The target was a MADF domain-containing protein from Liparis tanakae.

Target sequence: MNAIEELLSEEVRRYEHLYNPSMAGYKDAQMASNSWREISSNVVLAVDLCLKMWRKLRDKYVREKKAILLPFVIAFLVGRTCI

Starting antibody Fv, numbered sequentially along each chain: VH: QVQLQQSDAELVKPGASVKISCKASGYIFTFYTMHWAKQKPEQGLEWIGYITPLSGIAKYNEKFKGKATLTADKSSSTAYMQLNSLTSEDSAVYFCKRGFRDHWGQGTTLTVSS VL: DIQMTQSPASLSVSVGETVTITCRASENIDDDLAWYQQKQGKSPQLLVYAADSLADGVPSRFSGSGSGTQYSLKINSLQSEDFGSYYCQHDDITYQTFGGGTRLEIK

Co-folded model of the target and the binder:
């Protein structure tokens, strides 16, 4: 994982409501939008680039970790879809 | 509502340059990349490149390096594409598009003719 | 560069038929694939993004499928307003390539 991908991953982890269904603000469109704006600013990428790159990182992780993580990945994907 | 308003059709001579504009409204301009595509009559679409208005950094299809220059003005929420050293092969409709999904400009027809 | 091979180049069909258009990538594109419809003289309009996600307002008779290097757009029960040109696009963050297009005409 390159430096920008590591930075993006670290930033996304700060906003657990983007992917954890147990969090307050899960599926809250306004909170998600605000979080991606802050992530965008911190990594200096357009919001749409951040979203595209994050989807690719997540999908690569799923491919490499296989079905063992499928329930965890499903919860994560649902959080992403709400954005 | 998201709108992308492109500048009017252009009729120019070979060897000239042209600058096509794409004015964005209805969203935060720096949140999205701005893409450009070329479509010649009765032909398919060709991706030219995109600019990231937040950073001012552009990425280009190799085929269009040296032909196209992409810029953006954050204060006016306007993206620009300059085409240089025009030939008849540059005659086409040019579109701007917001980001990786929908919202296309209406197109700008460029006619290069002697 | 990733090449996108779209087929067929043209298709002549009747209203009510089911149509499938295919797009093959020269390498794995990880579902970075969109489908557009373009009516003559108009801008393209998004039908499907991320290979199988239907864009807002697009009728459910349209569906996308596929993964890896093979992708398809399916139109069930074709309507008269569905005639026009269709394009796939690989829409990666570093490079993008359109397929050659499919002209869908009334038989």
């Amino acid at each position: 994982m390159n430096a920008i991908e590591e930075l993006l991953s670290e930033e996304v982890r700060r906003y657990e409501h983007l992917y954890n269904p147990s969090m307050a603000g899960y599926k809250d469109a306004q909170m998600a939008s605000n979080s991606w704006r802050e992530i965008s600013s911190n990594v200096v990428l357009a919001v749409d680039l951040c979203l595209k790159m994050w989807r690719k990182l997540r999908d690569k992780y799923v491919r490499e970790k296989k079905a063992i993580l499928l329930p965890f990945v499903i919860a994560f994907l649902v959080g992403r879809t709400c954005i | 509502q998201v709108q992308l308003q492109q500048s009017d059709a252009e009729l120019v001579k070979p060897g000239a340059s042209v600058k096509i504009s794409c004015k964005a409204s209805g969203y935060i301009f720096t949140f999205y990349t701005m893409h450009w595509a070329k479509q010649k009559p009765e032909q398919g679409l060709e991706w030219i490149g995109y600019i990231t208005p937040l950073s001012g950094i552009a990425k280009y299809n190799e085929k269009f390096k040296g032909k196209a220059t992409l810029t953006a003005d954050k204060s006016s929420s306007t993206a620009y594409m300059q085409l240089n050293s025009l030939t008849s092969e540059d005659s086409a409709v040019y579109f701007c598009k917001r980001g990786f999904r929908d919202h296309w400009g209406q197109g700008t027809t460029l006619t290069v003719s002697s | 560069d990733i090449q996108m091979t779209q087929s067929p180049a043209s298709l002549s069909v009747s209203v009510g038929e089911t149509v499938t258009i295919t797009c093959r990538a020269s390498e794995n594109i990880d579902d970075d694939l969109a489908w557009y419809q373009q009516k003559q003289g108009k801008s393209p309009q998004l039908l499907v993004y991320a290979a199988d996600s239907l864009a807002d307002g697009v009728p459910s008779r349209f569906s996308g499928s596929g993964s890896g290097t093979q992708y398809s757009l399916k139109i069930n029960s074709l309507q008269s307003e569905d005639f026009g040109s269709y394009y796939c696009q690989h829409d990666d963050i570093t490079y993008q390539t359109f397929g050659g297009g499919t002209r869908l005409e009334i038989k």

All structures and effects on binding described here were predicted by computer, and none was measured.

The first variant carried VH T33I, in CDR-H1, and its predicted effect was negative. The replacement exchanged a small side chain with a hydroxyl group for a larger, purely hydrophobic one. Neither the starting antibody nor the variant could be placed reliably on the target, so no particular contact could account for the decline. The starting design remained the parent sequence, the best so far and the base for further replacements.

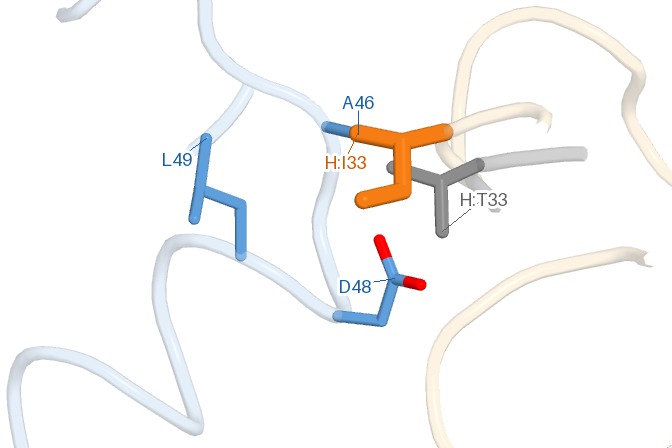
VH T33I near target A46, D48 and L49, with the old side chain in gray, the new one in orange and target residues in blue. Only one of the repeated predictions is pictured each time, with dashes for its possible hydrogen bonds; a bond that most other predictions lack is treated as absent in the text.

With VH L54A, in CDR-H2, predicted binding was essentially unchanged. Alanine removed most of a hydrophobic side chain, but the binding mode was uncertain both before and after, so the result said little about what this position needed. Leucine was retained.

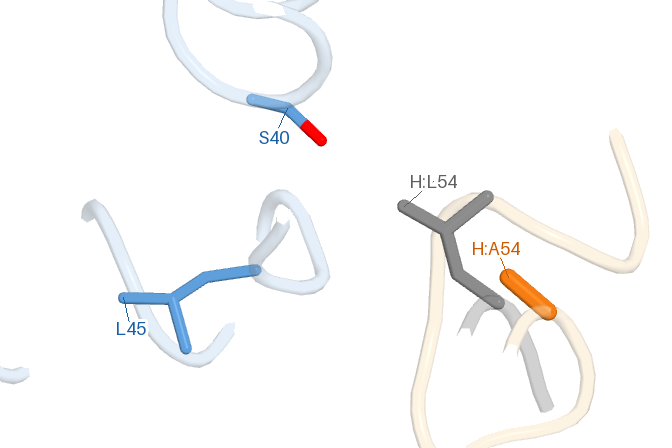
VH L54A with target S40 and L45.

VH F100Q, in CDR-H3, was predicted to be harmful. A flexible polar amide took the place of an aromatic ring, and the antibody still had no well-defined position on the target. The loss of hydrophobic surface may have mattered, although there were no dependable contacts to confirm it. The replacement was dropped.

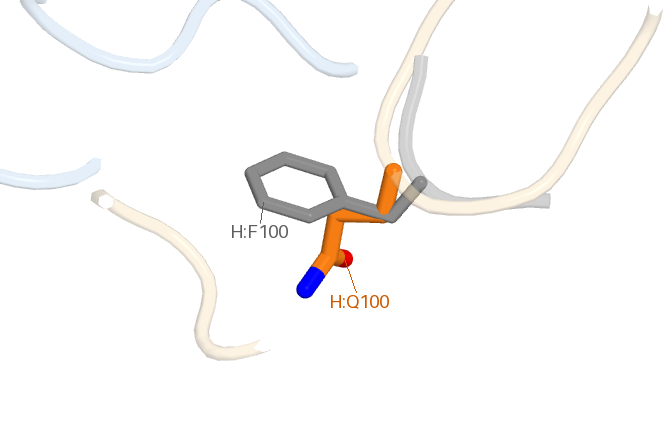
VH F100Q, with the old binder superimposed on the new pose and no target residue close enough to be drawn.

The CDR-H1 replacement VH Y32H was predicted to be harmless, though it brought no gain. Histidine kept a flat ring while making it smaller. The arrangement of the complex stayed unresolved, and the parent sequence kept its tyrosine.

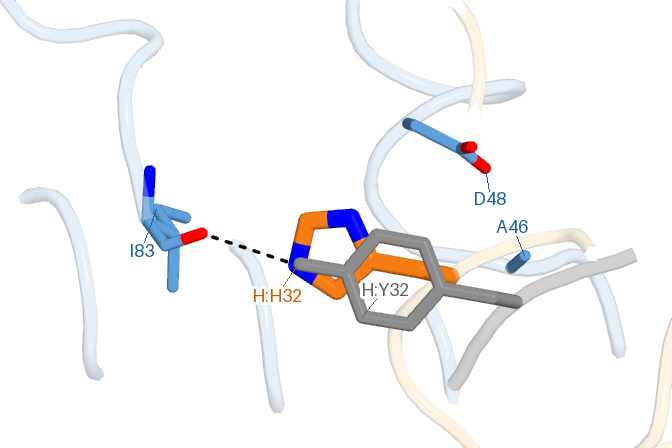
VH Y32H with target A46, D48 and I83.

For VH F31D, also in CDR-H1, predicted binding was stronger. With phenylalanine there had been no trustworthy model of the complex, whereas with aspartate a defined interface appeared. VH D31 formed a salt bridge with target R37 and rested against target V47, while its backbone made hydrogen bonds with the backbone of target V47 and D48. A short, negatively charged side chain suits a neighboring arginine, and this pairing probably helped hold the loop where the two backbones could meet. This variant became the parent sequence.

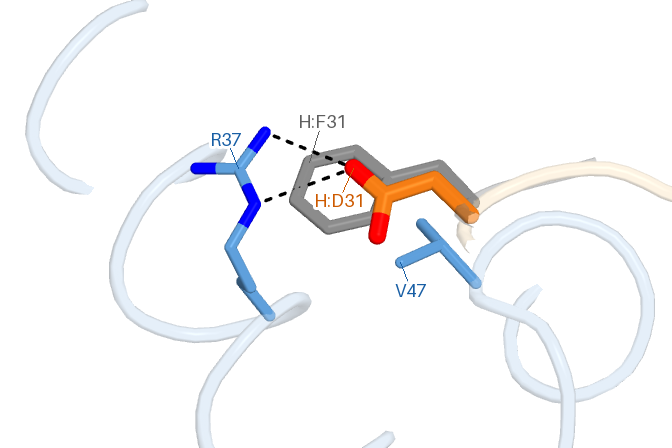
VH F31D with target R37 and V47.

Combining VH D31N with VL D92Y, in CDR-L3, had a strongly negative predicted effect. In the parent sequence, VH D31 had paired with target R37, and VL D92 with target K56. Both replacements removed a negative charge, and the variant no longer settled into a reliable binding mode. Losing salt bridges on both chains was a plausible cause, but the damage could not be divided between the two replacements. Neither was kept.

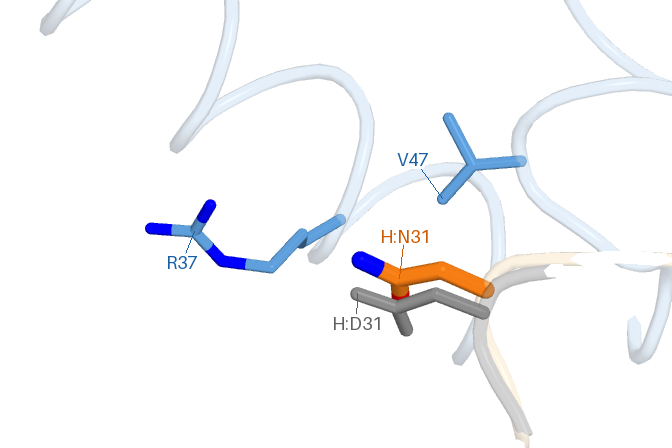
VH D31N with target R37 and V47.

VH D31Y, made alone, gave weaker predicted binding. The salt bridge to target R37 was no longer possible, and the placement of the antibody became uncertain again, as it had been with phenylalanine. Tyrosine can form hydrogen bonds through its hydroxyl group, but a bulky neutral ring was apparently a poor substitute for a compact carboxylate. Aspartate stayed.

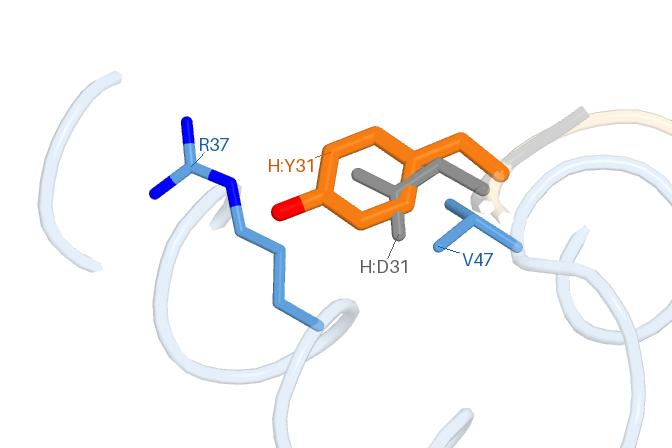
VH D31Y with target R37 and V47.

Predicted binding was greatly reduced by VH T33K. In the parent sequence, threonine had hydrogen-bonded to target D48 through both backbone and side chain, and had fitted against target D48 and L49. With lysine, no dependable complex emerged, and the variant was discarded. A positive charge might seem a natural partner for an aspartate, but this position probably called for a short hydrogen-bonding group. That reading also fitted the earlier result with isoleucine, which was likewise larger and lacked the hydroxyl.

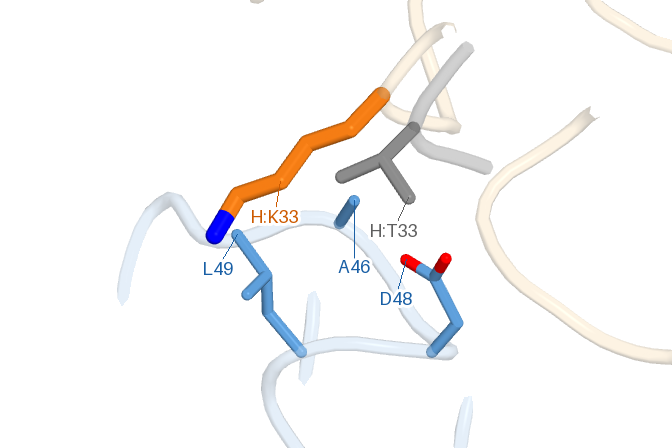
VH T33K with target A46, D48 and L49, with the variant superimposed on the earlier design's pose.

In CDR-L1, VL D32N was predicted to be harmful. The aspartate had formed salt bridges with target K52 and K56, which lay about one helical turn apart. Asparagine kept only a hydrogen bond to target K52. Because the two side chains are nearly the same size and shape, the comparison pointed to charge as the useful property here. The parent sequence was left as it was.

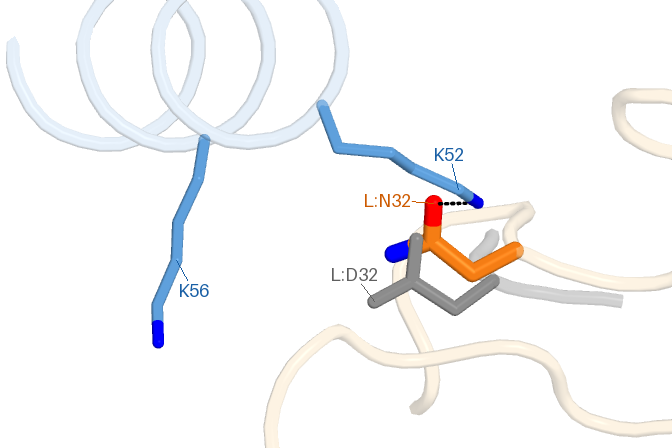
VL D32N with target K52 and K56.

The predicted effect of VL D30L, in the same loop, was negative. Aspartate had made a salt bridge with target R63, while leucine only brushed target R55, K56 and R63, a basic patch with little to offer a hydrocarbon side chain. The VH contacts shifted too. VH D31 lost its backbone hydrogen bond to target D48, and VH F100 exchanged contact with target L49 and K52 for target L51. VH D31 and Y32 gained contact with target R37 and V47, respectively. The salt bridge may therefore have helped position the whole Fv, and VL D30 was retained.

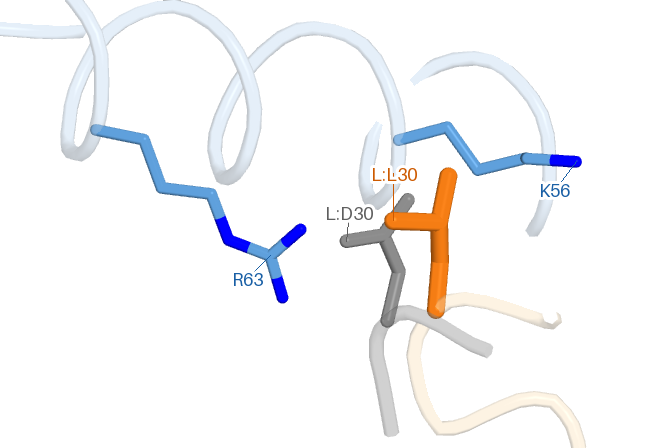
VL D30L with target K56 and R63.

VH Y32K improved predicted binding. Tyrosine had lain against target D48, and lysine did the same, so the contacts alone did not explain the gain. A positive charge near that aspartate may have added some attraction, although no salt bridge was seen. The contrast with VH T33K showed how differently adjacent positions could respond to the same side chain, even beside the same target residue. Lysine at VH position 32 joined the parent sequence.

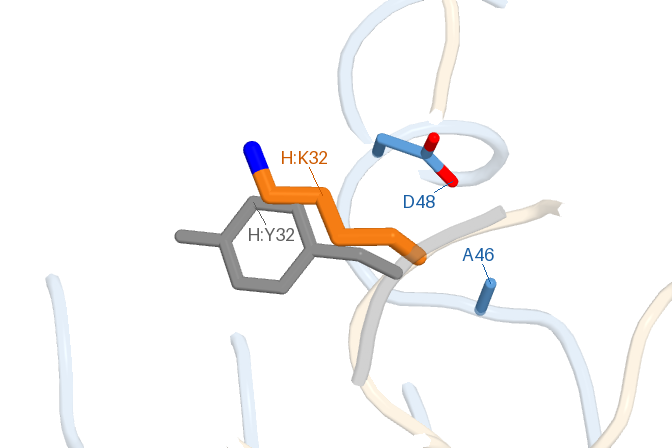
VH Y32K with target A46 and D48.

With VH F100I, predicted binding was much weaker. The phenylalanine ring had nestled against target D48, L49 and K52, and with isoleucine the complex could no longer be modelled with confidence. Since both glutamine and isoleucine had fared worse than phenylalanine, hydrophobicity alone seemed insufficient. A broad, flat ring was probably better able to cover the leucine and the aliphatic parts of its charged neighbors. VH F100 stayed in place.

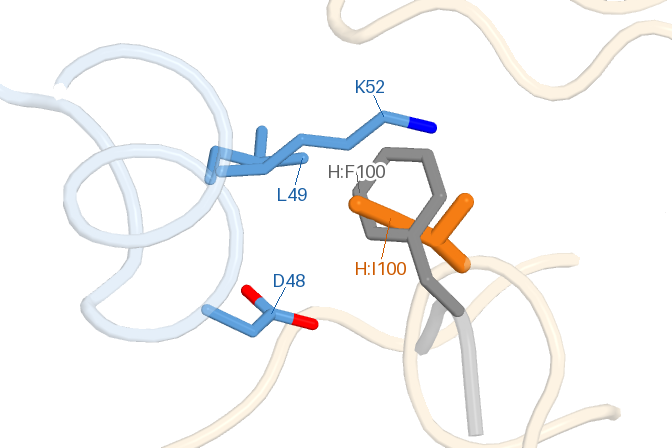
VH F100I with target D48, L49 and K52.

The double replacement VH S55F/R101G, in CDR-H2 and CDR-H3, was predicted to be helpful. Serine had only grazed target V44, whereas phenylalanine lay against both V44 and L45, hydrophobic residues in a target loop. At VH position 101, neither arginine nor glycine made a consistent contact. Elsewhere, VH L54 lost contact with target V44 and VL D92 lost its salt bridge to target K56, while VL D30 gained a salt bridge to that lysine and VL D32 pressed against it.

The new hydrophobic contact offered one explanation, but removing the arginine could also have helped, by changing loop flexibility or reducing positive charge near a basic surface. Neither replacement was tested alone, and both were carried forward.

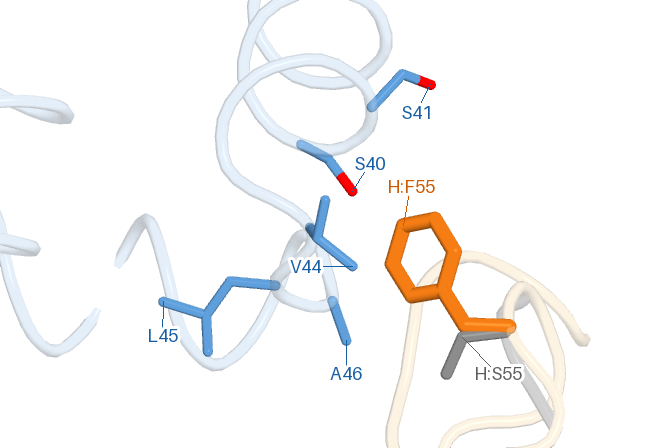
VH S55F with target S40, S41, V44, L45 and A46, with the old binder superimposed on the new pose.

VH D31W together with VL D30Q sharply reduced predicted binding. Tryptophan preserved the backbone hydrogen bonds to target V47 and D48 and lay against target S33, R37 and V47, but the salt bridge to target R37 was gone. VL D30 had made salt bridges with target K56 and R63 and a backbone hydrogen bond with target K56, whereas glutamine made only slight contact with that lysine. The individual effects could not be separated, but the result agreed with the earlier single replacements of these aspartates. Both aspartates were retained.

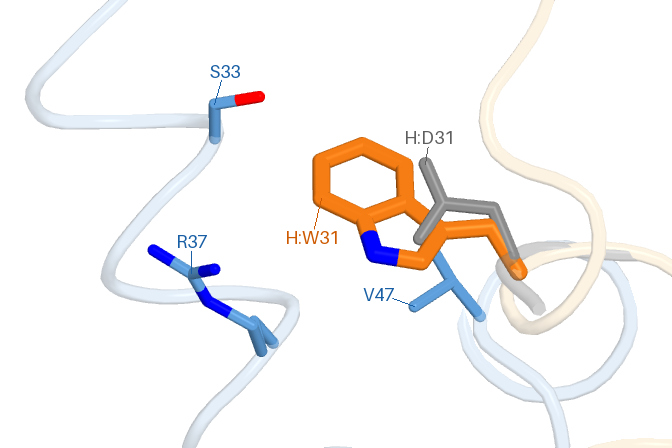
VH D31W with target S33, R37 and V47.

For VH T52S, in CDR-H2, combined with VL T94F, in CDR-L3, the predicted effect was positive. VH T52 had rested on target A46, and the smaller serine hardly reached it. VL T94 had made no persistent contact, but phenylalanine extended to target L45 and M53, whose nonpolar side chains suit an aromatic ring. VL D30 meanwhile lost its salt bridge to target K56. The added hydrophobic contact was a plausible source of the gain, though no variant isolated it from the serine replacement. Both were adopted.

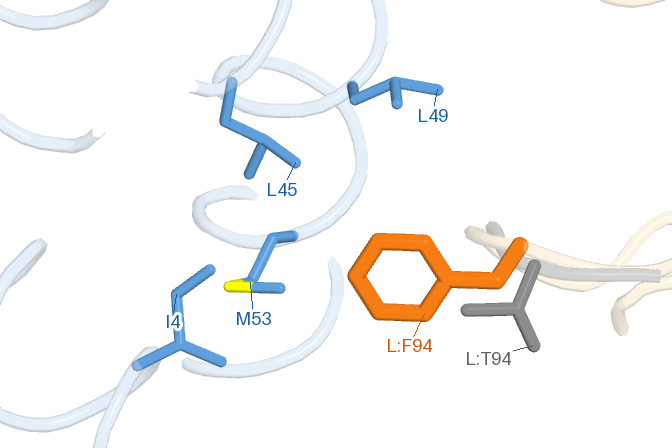
VL T94F with target I4, L45, L49 and M53.

This variant was the best overall. It carried VH F31D/Y32K/T52S/S55F/R101G and VL T94F, and it had a confidently modelled interface and far stronger predicted binding than the starting antibody.

Final sequence: VH: QVQLQQSDAELVKPGASVKISCKASGYIFTDKTMHWAKQKPEQGLEWIGYISPLFGIAKYNEKFKGKATLTADKSSSTAYMQLNSLTSEDSAVYFCKRGFGDHWGQGTTLTVSS VL: DIQMTQSPASLSVSVGETVTITCRASENIDDDLAWYQQKQGKSPQLLVYAADSLADGVPSRFSGSGSGTQYSLKINSLQSEDFGSYYCQHDDIFYQTFGGGTRLEIK

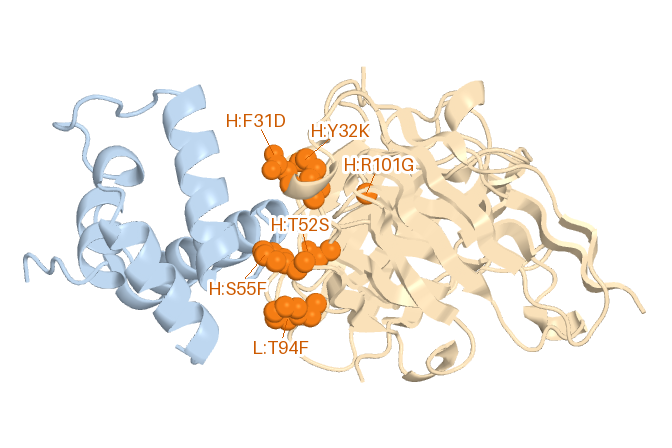
The whole final complex, with the target in pale blue, the binder in pale orange and side chains that differ from the start as orange spheres.

Taken together, the predictions favored acidic side chains opposite the target's basic residues. In the final model, VH D31 paired with target R37, VL D30 with target R63, and VL D32 with target K52 and K56. VL D91, which was never varied, and VL D92 added salt bridges to target K52 and K56, respectively. Around target D48, the preferred arrangement was a small hydrogen-bonding threonine at VH position 33, a lysine at VH position 32 and backbone pairing through VH D31.

The hydrophobic part of the site was best served mainly by aromatic side chains. VH F100 covered target D48, L49 and K52, VH F55 met target S41, V44 and L45, and VL F94 met target L45 and M53, although the latter two were introduced only alongside other replacements. The untested VH Y50 and VL I93 also contacted target L49, with the isoleucine reaching target K52 and M53 as well. The predictions argued against neutralizing the interface aspartates, even with a similar amide, against larger side chains such as isoleucine or lysine at VH position 33, and against giving up the ring at VH position 100.